# Reading a nanobody interface, one mutant at a time

The target is the protein component of ribonuclease P from Bacteroidales, part of the enzyme that trims the leading end of precursor tRNAs. The binder is a nanobody, a single small antibody domain that reaches its target mainly through three loops, CDR1, CDR2 and CDR3.

Target sequence: MEVAERKFFPKSERLYLKKDIDRLFDNGQSFISYPLRIVYLSDTGNTLPASGISVLIGVPKKRIRRAVHRNRIKRMIREAFRLNKNDLSDRCKHNEKHLQIAFMYVCNEVKSYTDTEKAMKKALTIIYRKEKL

Starting nanobody sequence: DVQLVESGGGSVQAGGSLRLSCAASGRGIVLLNRAWFRQAPGKEREFVVAIDTIDGSTSYADSVKGRFTISVDNAKDTVYLQMNSLKPEDTAVYYCAATDYAEPIESLFVYWGLGTQVTVSS

Co-folded model of the target and the binder:
């Protein structure tokens, strides 16, 4: 299998251009599904794919000091997203919408995968219902 | 940057009805849970009712069950409290509150209105 980063996030799903990231945090909508803070924006901007989901994952050093723990948290968030994204992603494509999502870790402890996936499922359901994509 | 503004307070005779509104304004924050609290003179603030704006589920204090009904208009970011069969003990300042947490834990209500007076005379 490919490297973990590439395997879970194809380039079309990565949010990496500074101006797209700035737009998300400047104009996006925010809520908390603990241990995640979510910022999302439905956007048809020129620099993004016409449809689908682009994702940014953040685990701040001030929250989780050890890099090995931060990397484990990032892997759990990516896997939870990968396993649960399909309904939202498919609707974005059908409706020719692009959705930007940042998942920001707001806990000072490493939560389990079960807790992470529960929070991810809730977050994606909230976005699905709020955006009426 | 989130503001909550209550309206609809006033005076009414016992047995009467009032409808409170709470409009939310500001951008960038999704208010997942909305609630009403009240504070009578000389008493601590108490919970009245909450609603999950996503699935519509509600939780009422026992003292108001069957008399009060919360509803939400998501298009206007406004919650309503219909208060029927009002009693003098319902006299209080009513505050709307909100949180951006998906779980409706009372300590997580961090956005508050300035309150609206409800007075019920016997």
């Amino acid at each position: 299998m490919e490297v973990a980063e590439r395997k879970f996030f194809p380039k079309s799903e990565r949010l990496y251009l500074k101006k797209d990231i700035d737009r998300l945090f400047d104009n996006g909508q925010s809520f908390i599904s603990y241990p995640l803070r979510i910022v999302y924006l439905s956007d048809t901007g020129n620099t993004l794919p016409a449809s689908g989901i682009s994702v940014l994952i953040g685990v701040p050093k001030k929250r989780i000091r050890r890099a090995v723990h931060r990397n484990r948290i990032k892997r759990m968030i990516r896997e939870a997203f990968r396993l649960n994204k399909n309904d939202l992603s498919d609707r974005c494509k059908h409706n020719e919408k692009h959705l930007q999502i940042a998942f920001m870790y707001v806990c000072n402890e490493v939560k389990s995968y079960t807790d992470t996936e529960k929070a991810m499922k809730k977050a994606l359901t909230i976005i699905y219902r709020k955006e009426k994509l | 940057d989130v503001q909550l503004v209550e309206s609809g307070g006033g005076s009414v005779q016992a047995g009467g009805s009032l409808r409170l509104s709470c409009a939310a304004s500001g951008r960038g924050i999704v208010l997942l849970n909305r609630a009403w609290f009240r504070q009578a003179p000389g008493k601590e603030r108490e919970f009245v009712v909450a609603i999950d704006t996503i699935d519509g589920s509600t939780s009422y204090a026992d003292s108001v069950k069957g008399r009060f009904t919360i509803s939400v208009d998501n298009a206007k970011d406004t919650v309503y409290l219909q208060m029927n069969s009002l009693k003098p003990e319902d006299t209080a300042v009513y505050y709307c509150a909100a949180t951006d947490y998906a779980e409706p834990i009372e300590s997580l209500f961090v956005y508050w209105g300035l309150g609206t007076q409800v007075t019920v005379s016997s």

Residues are numbered straight along each chain as shown, not by an antibody scheme. Structures and outcomes alike are computed from a model's view of the interface; nothing here has been measured.

The site on the target has two parts. One is a strand running from Gln29 to Ser33, with Tyr40 nearby. The other is a helix near the end of the chain, where Ile126 sits among the positive charges of Lys118, Lys122, Arg129 and Lys130. In the starting nanobody, CDR1 and CDR3 lie along the strand, while Ile54 of CDR2 meets the helix.

Each mutant below is compared with the parent, the best design so far. A mutant predicted to do better becomes the next parent; otherwise its edits are dropped.

## 1. Leu32 and Tyr101

What happens with phenylalanine in place of Leu32 in CDR1 and methionine in place of Tyr101 in CDR3? In the parent, Leu32 packs against the target's Phe31 and Ile126, and Tyr101 lies on its Ile32.

The pair is predicted to diminish binding severely, so the parent stays. The model does not place either new side chain reliably, so no contacts can be read. Phenylalanine's extra bulk may not suit the space leucine fills, but the two edits cannot be separated.

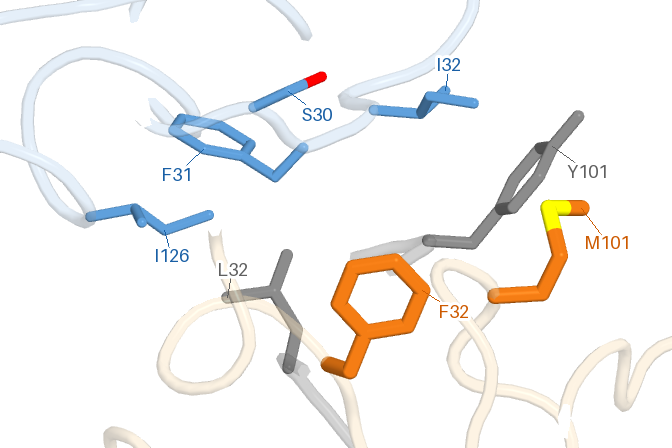
Close-up of phenylalanine at 32 and methionine at 101 (orange) laid over the parent's side chains (gray), with the target's Ser30, Phe31, Ile32 and Ile126 in blue. Each close-up shows one of several predicted models, with close polar atoms joined by dashes; the text counts only contacts that most of the models share.

## 2. Ile29 and Leu32

Suppose position 32 gets smaller instead: alanine in place of Leu32, with valine in place of Ile29. Leu32 packs on the target's Phe31 and Ile126; its CDR1 neighbor Ile29 only grazes Gln29 and Ser30.

Computed binding goes down, and the parent is kept. Valine grazes the same two residues as before, but alanine has no lasting contact with the target. Its short side chain probably leaves greasy surface uncovered, and a new backbone hydrogen bond from Gly28 to the target's Ser30 does not make up the difference.

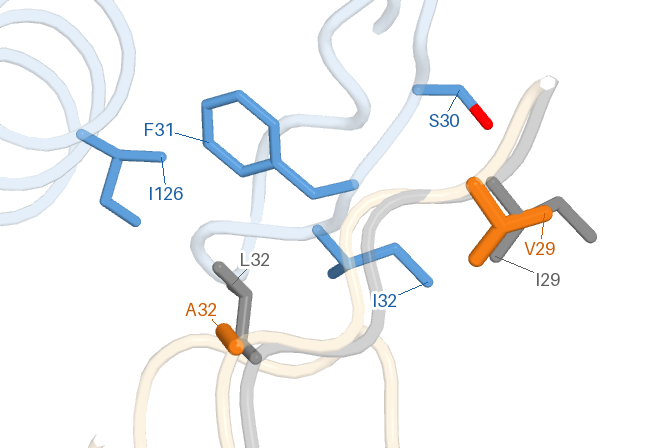
Close-up of alanine at 32 and valine at 29, with the target's Ser30, Phe31, Ile32 and Ile126.

## 3. Val30 and Asp55

Can an aromatic ring do more than a small side chain at position 30? This mutant has phenylalanine in place of Val30 and glycine in place of Asp55. Val30, in CDR1, packs on the target's Gln29, Ser30, Phe31 and Lys130, and its backbone pairs with Ser30. Asp55, in CDR2, just brushes Arg129.

The modelled interface deteriorates sharply; the parent remains. Phenylalanine keeps the backbone pairing and reaches Ile126, but its packing on Gln29 and Ser30 is gone, and the binder's Ile54 no longer packs on Ile126. The larger ring may be crowding its neighbor, though the loss of Asp55 could also contribute.

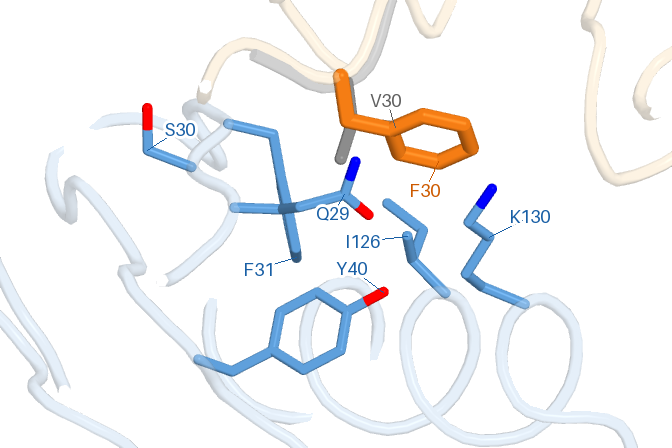
Close-up of phenylalanine at 30, with the target's Gln29, Ser30, Phe31, Tyr40, Ile126 and Lys130.

## 4. Ile29 and Asp100

Does Asp100 need its charge? Here tyrosine stands in place of Asp100 and leucine in place of Ile29. Asp100, in CDR3, forms a salt bridge with the target's Arg37, and its backbone bonds to that of Ile32. Ile29 lightly touches Gln29 and Ser30.

This combination is strongly disfavored by the calculation, and the parent holds. Neither new residue has a dependable modelled position. Tyrosine is bulky and cannot replace aspartate's negative charge, so either size or charge could be at fault, as could the edit at 29.

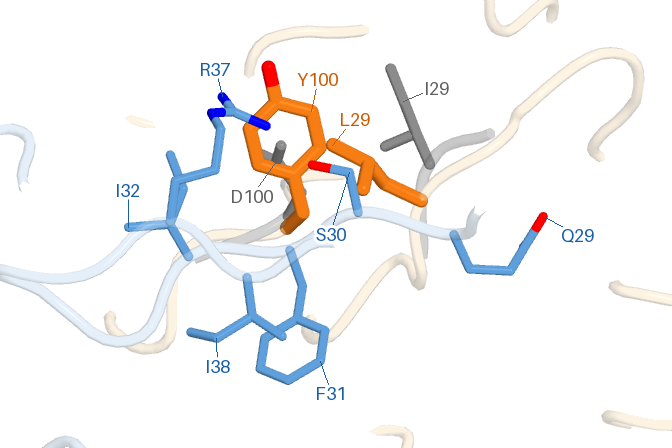
Close-up of tyrosine at 100 and leucine at 29 laid over the parent's pose, with the target's Gln29, Ser30, Phe31, Ile32, Arg37 and Ile38.

## 5. Asn33 and Asp100

What if position 100 gives up its charge but stays small? Serine goes in place of Asp100, which holds the salt bridge to Arg37 and the backbone bond to Ile32. Histidine goes in place of Asn33, a CDR1 residue with no steady contact with the target.

The modelled interaction gets stronger, and this mutant becomes the parent. The salt bridge is gone, but serine keeps the backbone bond to Ile32, and Gly28 gains one to Ser30. The small side chain evidently suits this backbone pairing; whether serine or histidine brings the gain is unresolved.

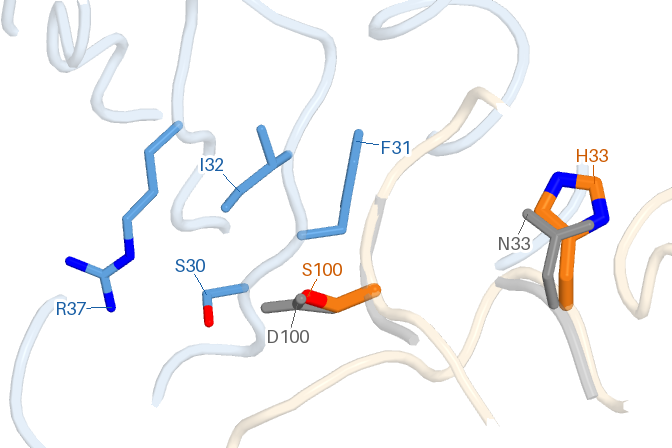
Close-up of serine at 100 and histidine at 33, with the target's Ser30, Phe31, Ile32 and Arg37.

## 6. Ser100 and Ile105

Would restoring a negative charge at position 100 now help? This mutant has glutamate in place of Ser100, whose backbone bonds to the target's Ile32, and proline in place of Ile105, a CDR3 residue without steady target contact.

Computed binding is essentially unchanged, so the parent stays. Glutamate keeps the backbone bond, packs on Ile32 and forms a salt bridge with Arg37. Meanwhile, Gly28's extra bond to Ser30 and Tyr101's packing on Tyr34 disappear. The gains and losses may roughly cancel.

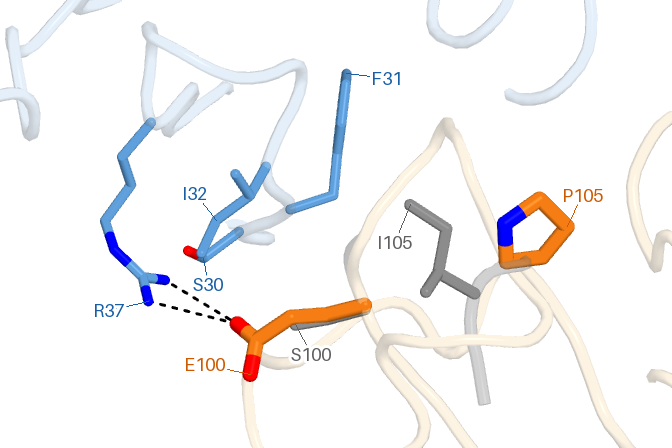
Close-up of glutamate at 100 and proline at 105, with the target's Ser30, Phe31, Ile32 and Arg37.

## 7. Val30 and Tyr101

How much does one extra carbon matter at position 30? Isoleucine comes in place of Val30, which packs on the target's Ser30, Phe31 and Lys130, and glycine in place of Tyr101, which covers Ile32 and Tyr34.

The mutant is predicted to diminish binding, and the parent is retained. Isoleucine keeps the backbone pairing and now touches Gln29 and Tyr40 too, but glycine merely grazes Ile32, and Ile54 loses Ile126. Glycine has no side chain to cover the strand, which is a likely part of the cost.

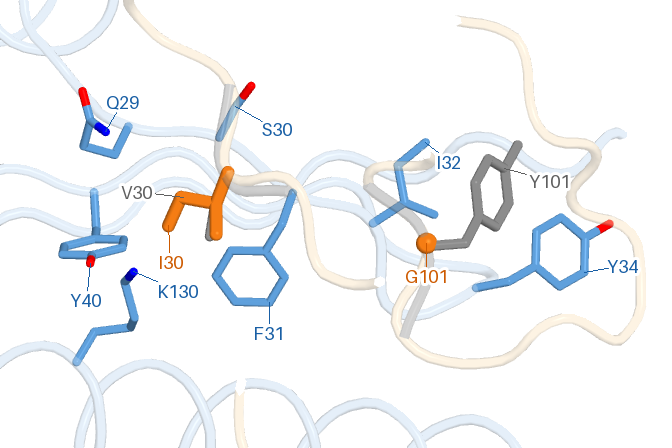
Close-up of isoleucine at 30 and glycine at 101, with the target's Gln29, Ser30, Phe31, Ile32, Tyr34, Tyr40 and Lys130.

## 8. Arg27 and Leu32

Does phenylalanine at position 32 fare differently with another partner? It again takes the place of Leu32, which packs on Phe31 and Ile126, this time with glycine in place of Arg27, a CDR1 residue that makes no steady target contact.

The modelled interface deteriorates badly, and the parent stands. Once more the model gives no trustworthy position for the new residues. Phenylalanine's size remains a plausible problem, although glycine at 27 may also loosen the loop.

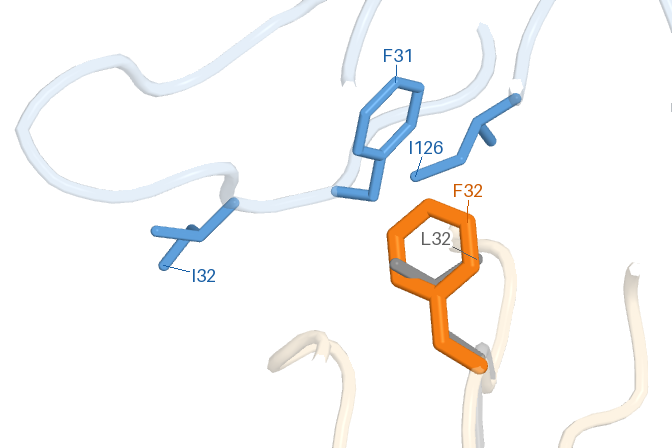
Close-up of phenylalanine at 32 laid over the parent's pose, with the target's Phe31, Ile32 and Ile126.

## 9. Leu32 and Asp55

Is a flexible, greasy side chain a fair substitute for leucine? Methionine goes in place of Leu32, which packs on Phe31 and Ile126, and glutamate in place of Asp55, which brushes Arg129.

Computed binding goes down steeply, leaving the parent in place. Yet methionine touches the same two target residues as leucine. Glutamate loses the light touch on Arg129, and Ala102 in CDR3 no longer packs on Ser33. These modest changes do not fully explain so large a drop.

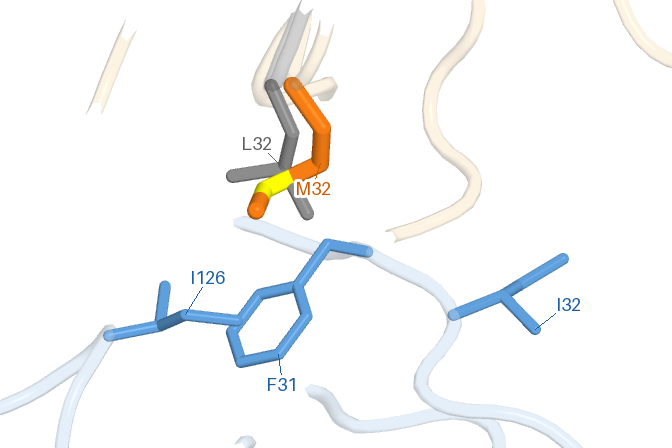
Close-up of methionine at 32, with the target's Phe31, Ile32 and Ile126.

## 10. Val30 and Tyr101

Can position 30 carry a positive charge? Arginine is placed in place of Val30, which packs on Ser30, Phe31 and Lys130, and serine in place of Tyr101, which packs on Ile32 and Tyr34.

The pair is heavily disfavored by the calculation, so neither edit is carried forward. The model cannot settle where the new side chains go. Arginine would bring positive charge close to the target's Lys130, a likely source of repulsion, while serine is too small to cover what tyrosine does.

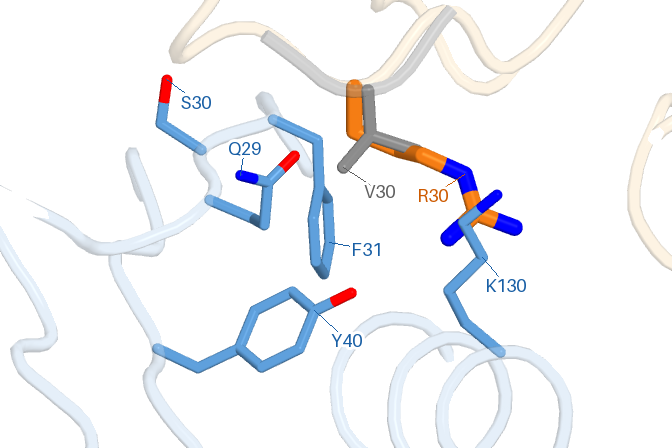
Close-up of arginine at 30 laid over the parent's pose, with the target's Gln29, Ser30, Phe31, Tyr40 and Lys130.

## 11. Arg27 and Ile54

The helix is rich in positive charge, so might an acid serve better than a greasy residue? Glutamate replaces Ile54, which packs on Ile126, Arg129 and Lys130. Lysine comes in place of Arg27, which has no steady contact.

The modelled interaction gets weaker, and the parent continues. Glutamate still packs on Ile126 and Arg129 but loses Lys130, and no salt bridge appears. A charged group probably sits less comfortably than isoleucine against Ile126. Lysine at 27 touches nothing steadily, as arginine did.

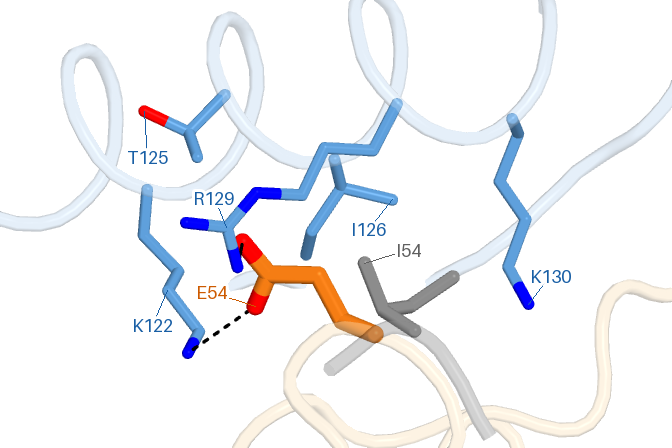
Close-up of glutamate at 54, with the target's Lys122, Thr125, Ile126, Arg129 and Lys130.

## 12. Val30 and Leu32

What if both greasy CDR1 contacts grow at once? Isoleucine stands in place of Val30, which packs on Ser30, Phe31 and Lys130, and phenylalanine in place of Leu32, which packs on Phe31 and Ile126.

Binding is predicted to fall a long way, and the parent is unchanged. Neither new side chain is placed with confidence. Added bulk at two neighboring contact points may be more than the site can take. Phenylalanine at 32 has now failed to help beside three different partners.

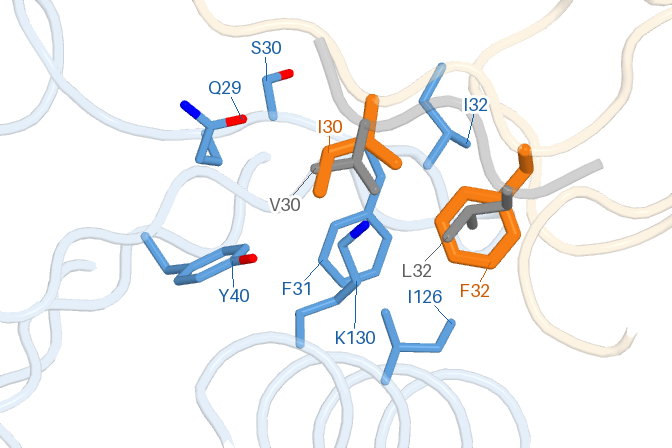
Close-up of isoleucine at 30 and phenylalanine at 32, with the target's Gln29, Ser30, Phe31, Ile32, Tyr40, Ile126 and Lys130.

## 13. Gly28 and Tyr101

Could a large ring at position 28 find new surface? Tryptophan goes in place of Gly28, which meets the target's Ser30 through its backbone alone, and isoleucine in place of Tyr101, which packs on Ile32 and Tyr34.

The mutant is disfavored by the calculation, and the parent persists. Tryptophan does pack on the target's Asn27 and keeps a backbone bond to Ser30, while Arg27 gains one to Gln29. Isoleucine holds Ile32 but loses Tyr34, perhaps because it is smaller than tyrosine.

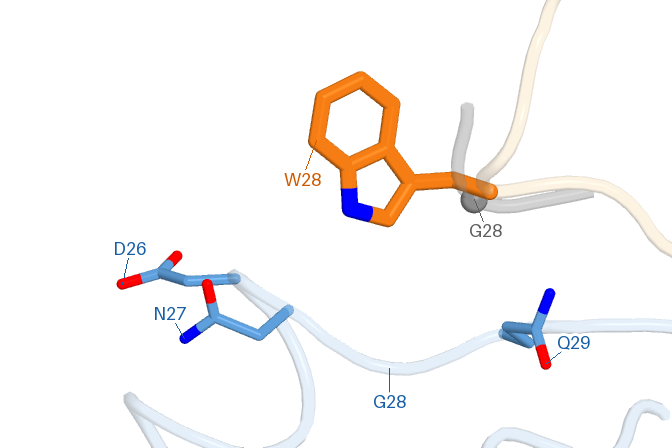
Close-up of tryptophan at 28, with the target's Asp26, Asn27, Gly28 and Gln29.

## 14. Asp55 and Tyr101

If an aromatic ring works at position 101, would a larger one work too? Tryptophan is put in place of Tyr101, which packs on Ile32 and Tyr34, and glutamine in place of Asp55, which brushes Arg129.

The modelled interface gets much worse, and the parent survives. The positions of both new side chains are uncertain. Tryptophan may simply be too big here, but glutamine also removes a negative charge near Arg129, so the blame stays shared.

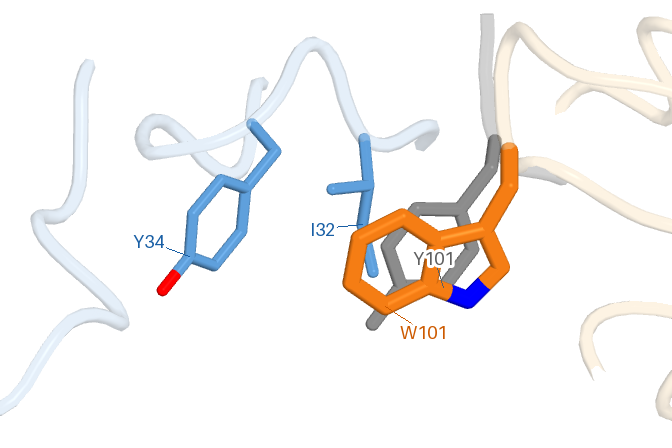
Close-up of tryptophan at 101 laid over the parent's pose, with the target's Ile32 and Tyr34.

## 15. Ile105 and Leu108

Do residues away from the contact surface matter? Arginine comes in place of Ile105 and aspartate in place of Leu108. Both are greasy CDR3 residues without steady target contact.

The mutant is predicted to boost binding and becomes the new parent. Neither new residue touches the target steadily, and Tyr101 even loses its packing on Tyr34, so the contacts do not explain the gain. Swapping greasy side chains for charged ones may suit the loop itself, but that is only a guess.

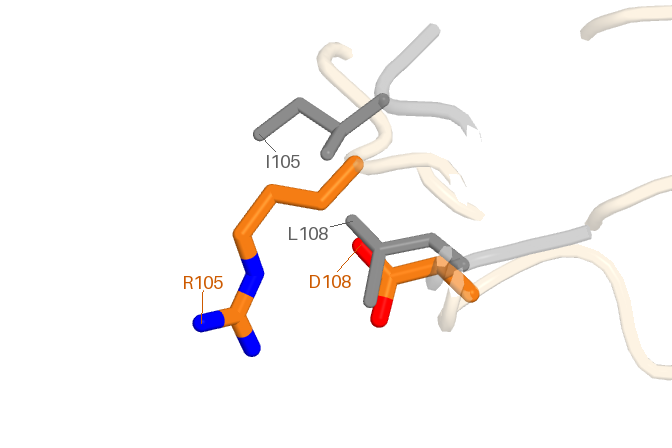
Close-up of arginine at 105 and aspartate at 108, with no target residue near enough to be drawn.

## 16. Val30 and Ile54

Can polar contacts replace greasy ones? Glutamine stands in place of Val30, which packs on Gln29, Ser30, Phe31 and Lys130, and aspartate in place of Ile54, which packs on Ile126, Arg129 and Lys130.

Computed binding goes down, and the parent stays. The new contacts look attractive: glutamine hydrogen-bonds to Tyr40, and aspartate forms a salt bridge with Arg129. But glutamine no longer packs on Phe31, nor does position 54 pack on Ile126. The lost greasy packing probably outweighs the polar gains.

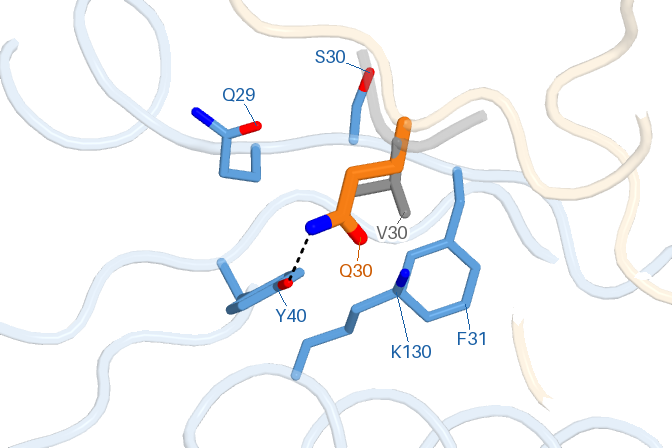
Close-up of glutamine at 30, with the target's Gln29, Ser30, Phe31, Tyr40 and Lys130.

## 17. His33 and Ser100

Does glutamate at position 100 fare better in this newer parent? It goes in place of Ser100, which packs on Phe31 and bonds through its backbone to Ile32. Asparagine returns in place of His33, which has no steady target contact.

The calculation sees practically no difference, so the parent is kept. Glutamate again packs on Ile32 and pairs with Arg37, while Tyr101 regains Tyr34. As before, an added salt bridge brings no net predicted benefit, perhaps because the contact with Phe31 is given up.

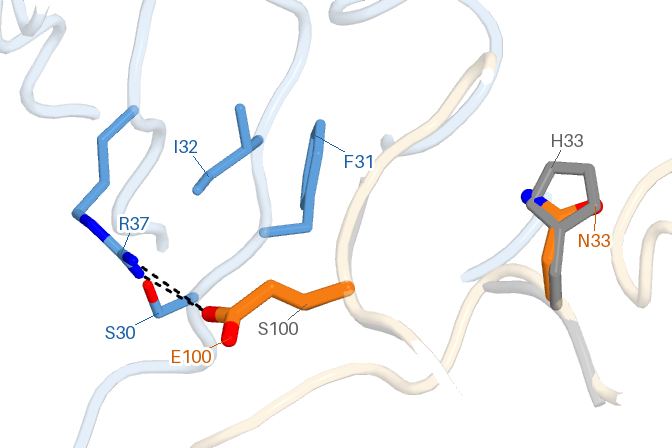
Close-up of glutamate at 100 and asparagine at 33, with the target's Ser30, Phe31, Ile32 and Arg37.

## 18. Gly28 and Val30

What if two neighboring CDR1 positions both take larger side chains? Leucine is set in place of Gly28, whose backbone bonds to Ser30, and tyrosine in place of Val30, which packs on Gln29, Ser30, Phe31 and Lys130.

The modelled interaction gets far weaker, and the parent holds. Both backbone pairings with Ser30 survive. Leucine packs on Asn27, and tyrosine reaches Ile126 but gives up its packing on Gln29 and Ser30, much as phenylalanine did. Bulk is again the likely difficulty, with the share of each edit unknown.

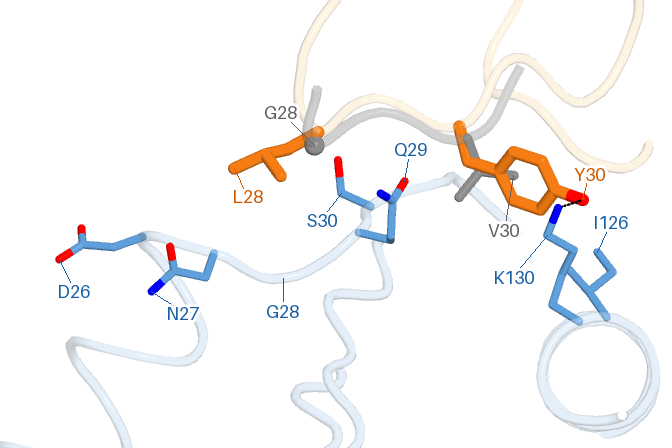
Close-up of tyrosine at 30 and leucine at 28, with the target's Asp26, Asn27, Gly28, Gln29, Ser30, Ile126 and Lys130.

## The best design and what this target wants

The best design overall is the parent that came from mutant 15. It carries histidine at 33, serine at 100, arginine at 105 and aspartate at 108, and its computed binding is far better than the starting nanobody's.

Final nanobody sequence: DVQLVESGGGSVQAGGSLRLSCAASGRGIVLLHRAWFRQAPGKEREFVVAIDTIDGSTSYADSVKGRFTISVDNAKDTVYLQMNSLKPEDTAVYYCAATSYAEPRESDFVYWGLGTQVTVSS

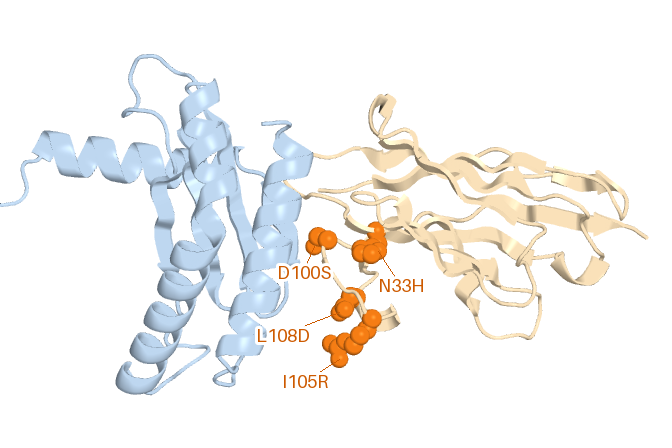
The whole final complex, with the target in pale blue, the nanobody in pale orange and the side chains that differ from the start as orange spheres.

The predictions favor a binder that lines the target's strand with backbone hydrogen bonds and fills the space beside it with well-sized greasy side chains. The backbones of Gly28 and Val30 pair with the target's Ser30, and those of Ser100 and Ala102 pair with its Ile32.

Position 30 favors valine: larger, polar and charged replacements all appear in weaker mutants. Position 32 favors leucine, since alanine loses the contact and neither phenylalanine nor methionine helps. Position 54 favors a greasy residue against Ile126, even with so much positive charge around it; both acids tried there come with weaker predictions. Position 101 favors tyrosine over anything tried, smaller or larger. Glycine at 28 is best left alone, as both bulky replacements accompany losses.

Position 100 is more tolerant. Serine and glutamate come out about level, so a salt bridge to Arg37 seems optional, while the one mutant with tyrosine there does poorly. In the final model, the binder's Glu103 pairs with Lys118, so acids can still have a place near the helix. Positions 105 and 108 show that residues without target contact can matter, for reasons the contacts leave open.

What to avoid, then, is extra bulk in CDR1 and trading greasy packing for a single polar contact. These lessons carry a caution: every mutant changes two residues at once, so a pattern seen with several partners is firmer than any single result, and none of it replaces a measurement.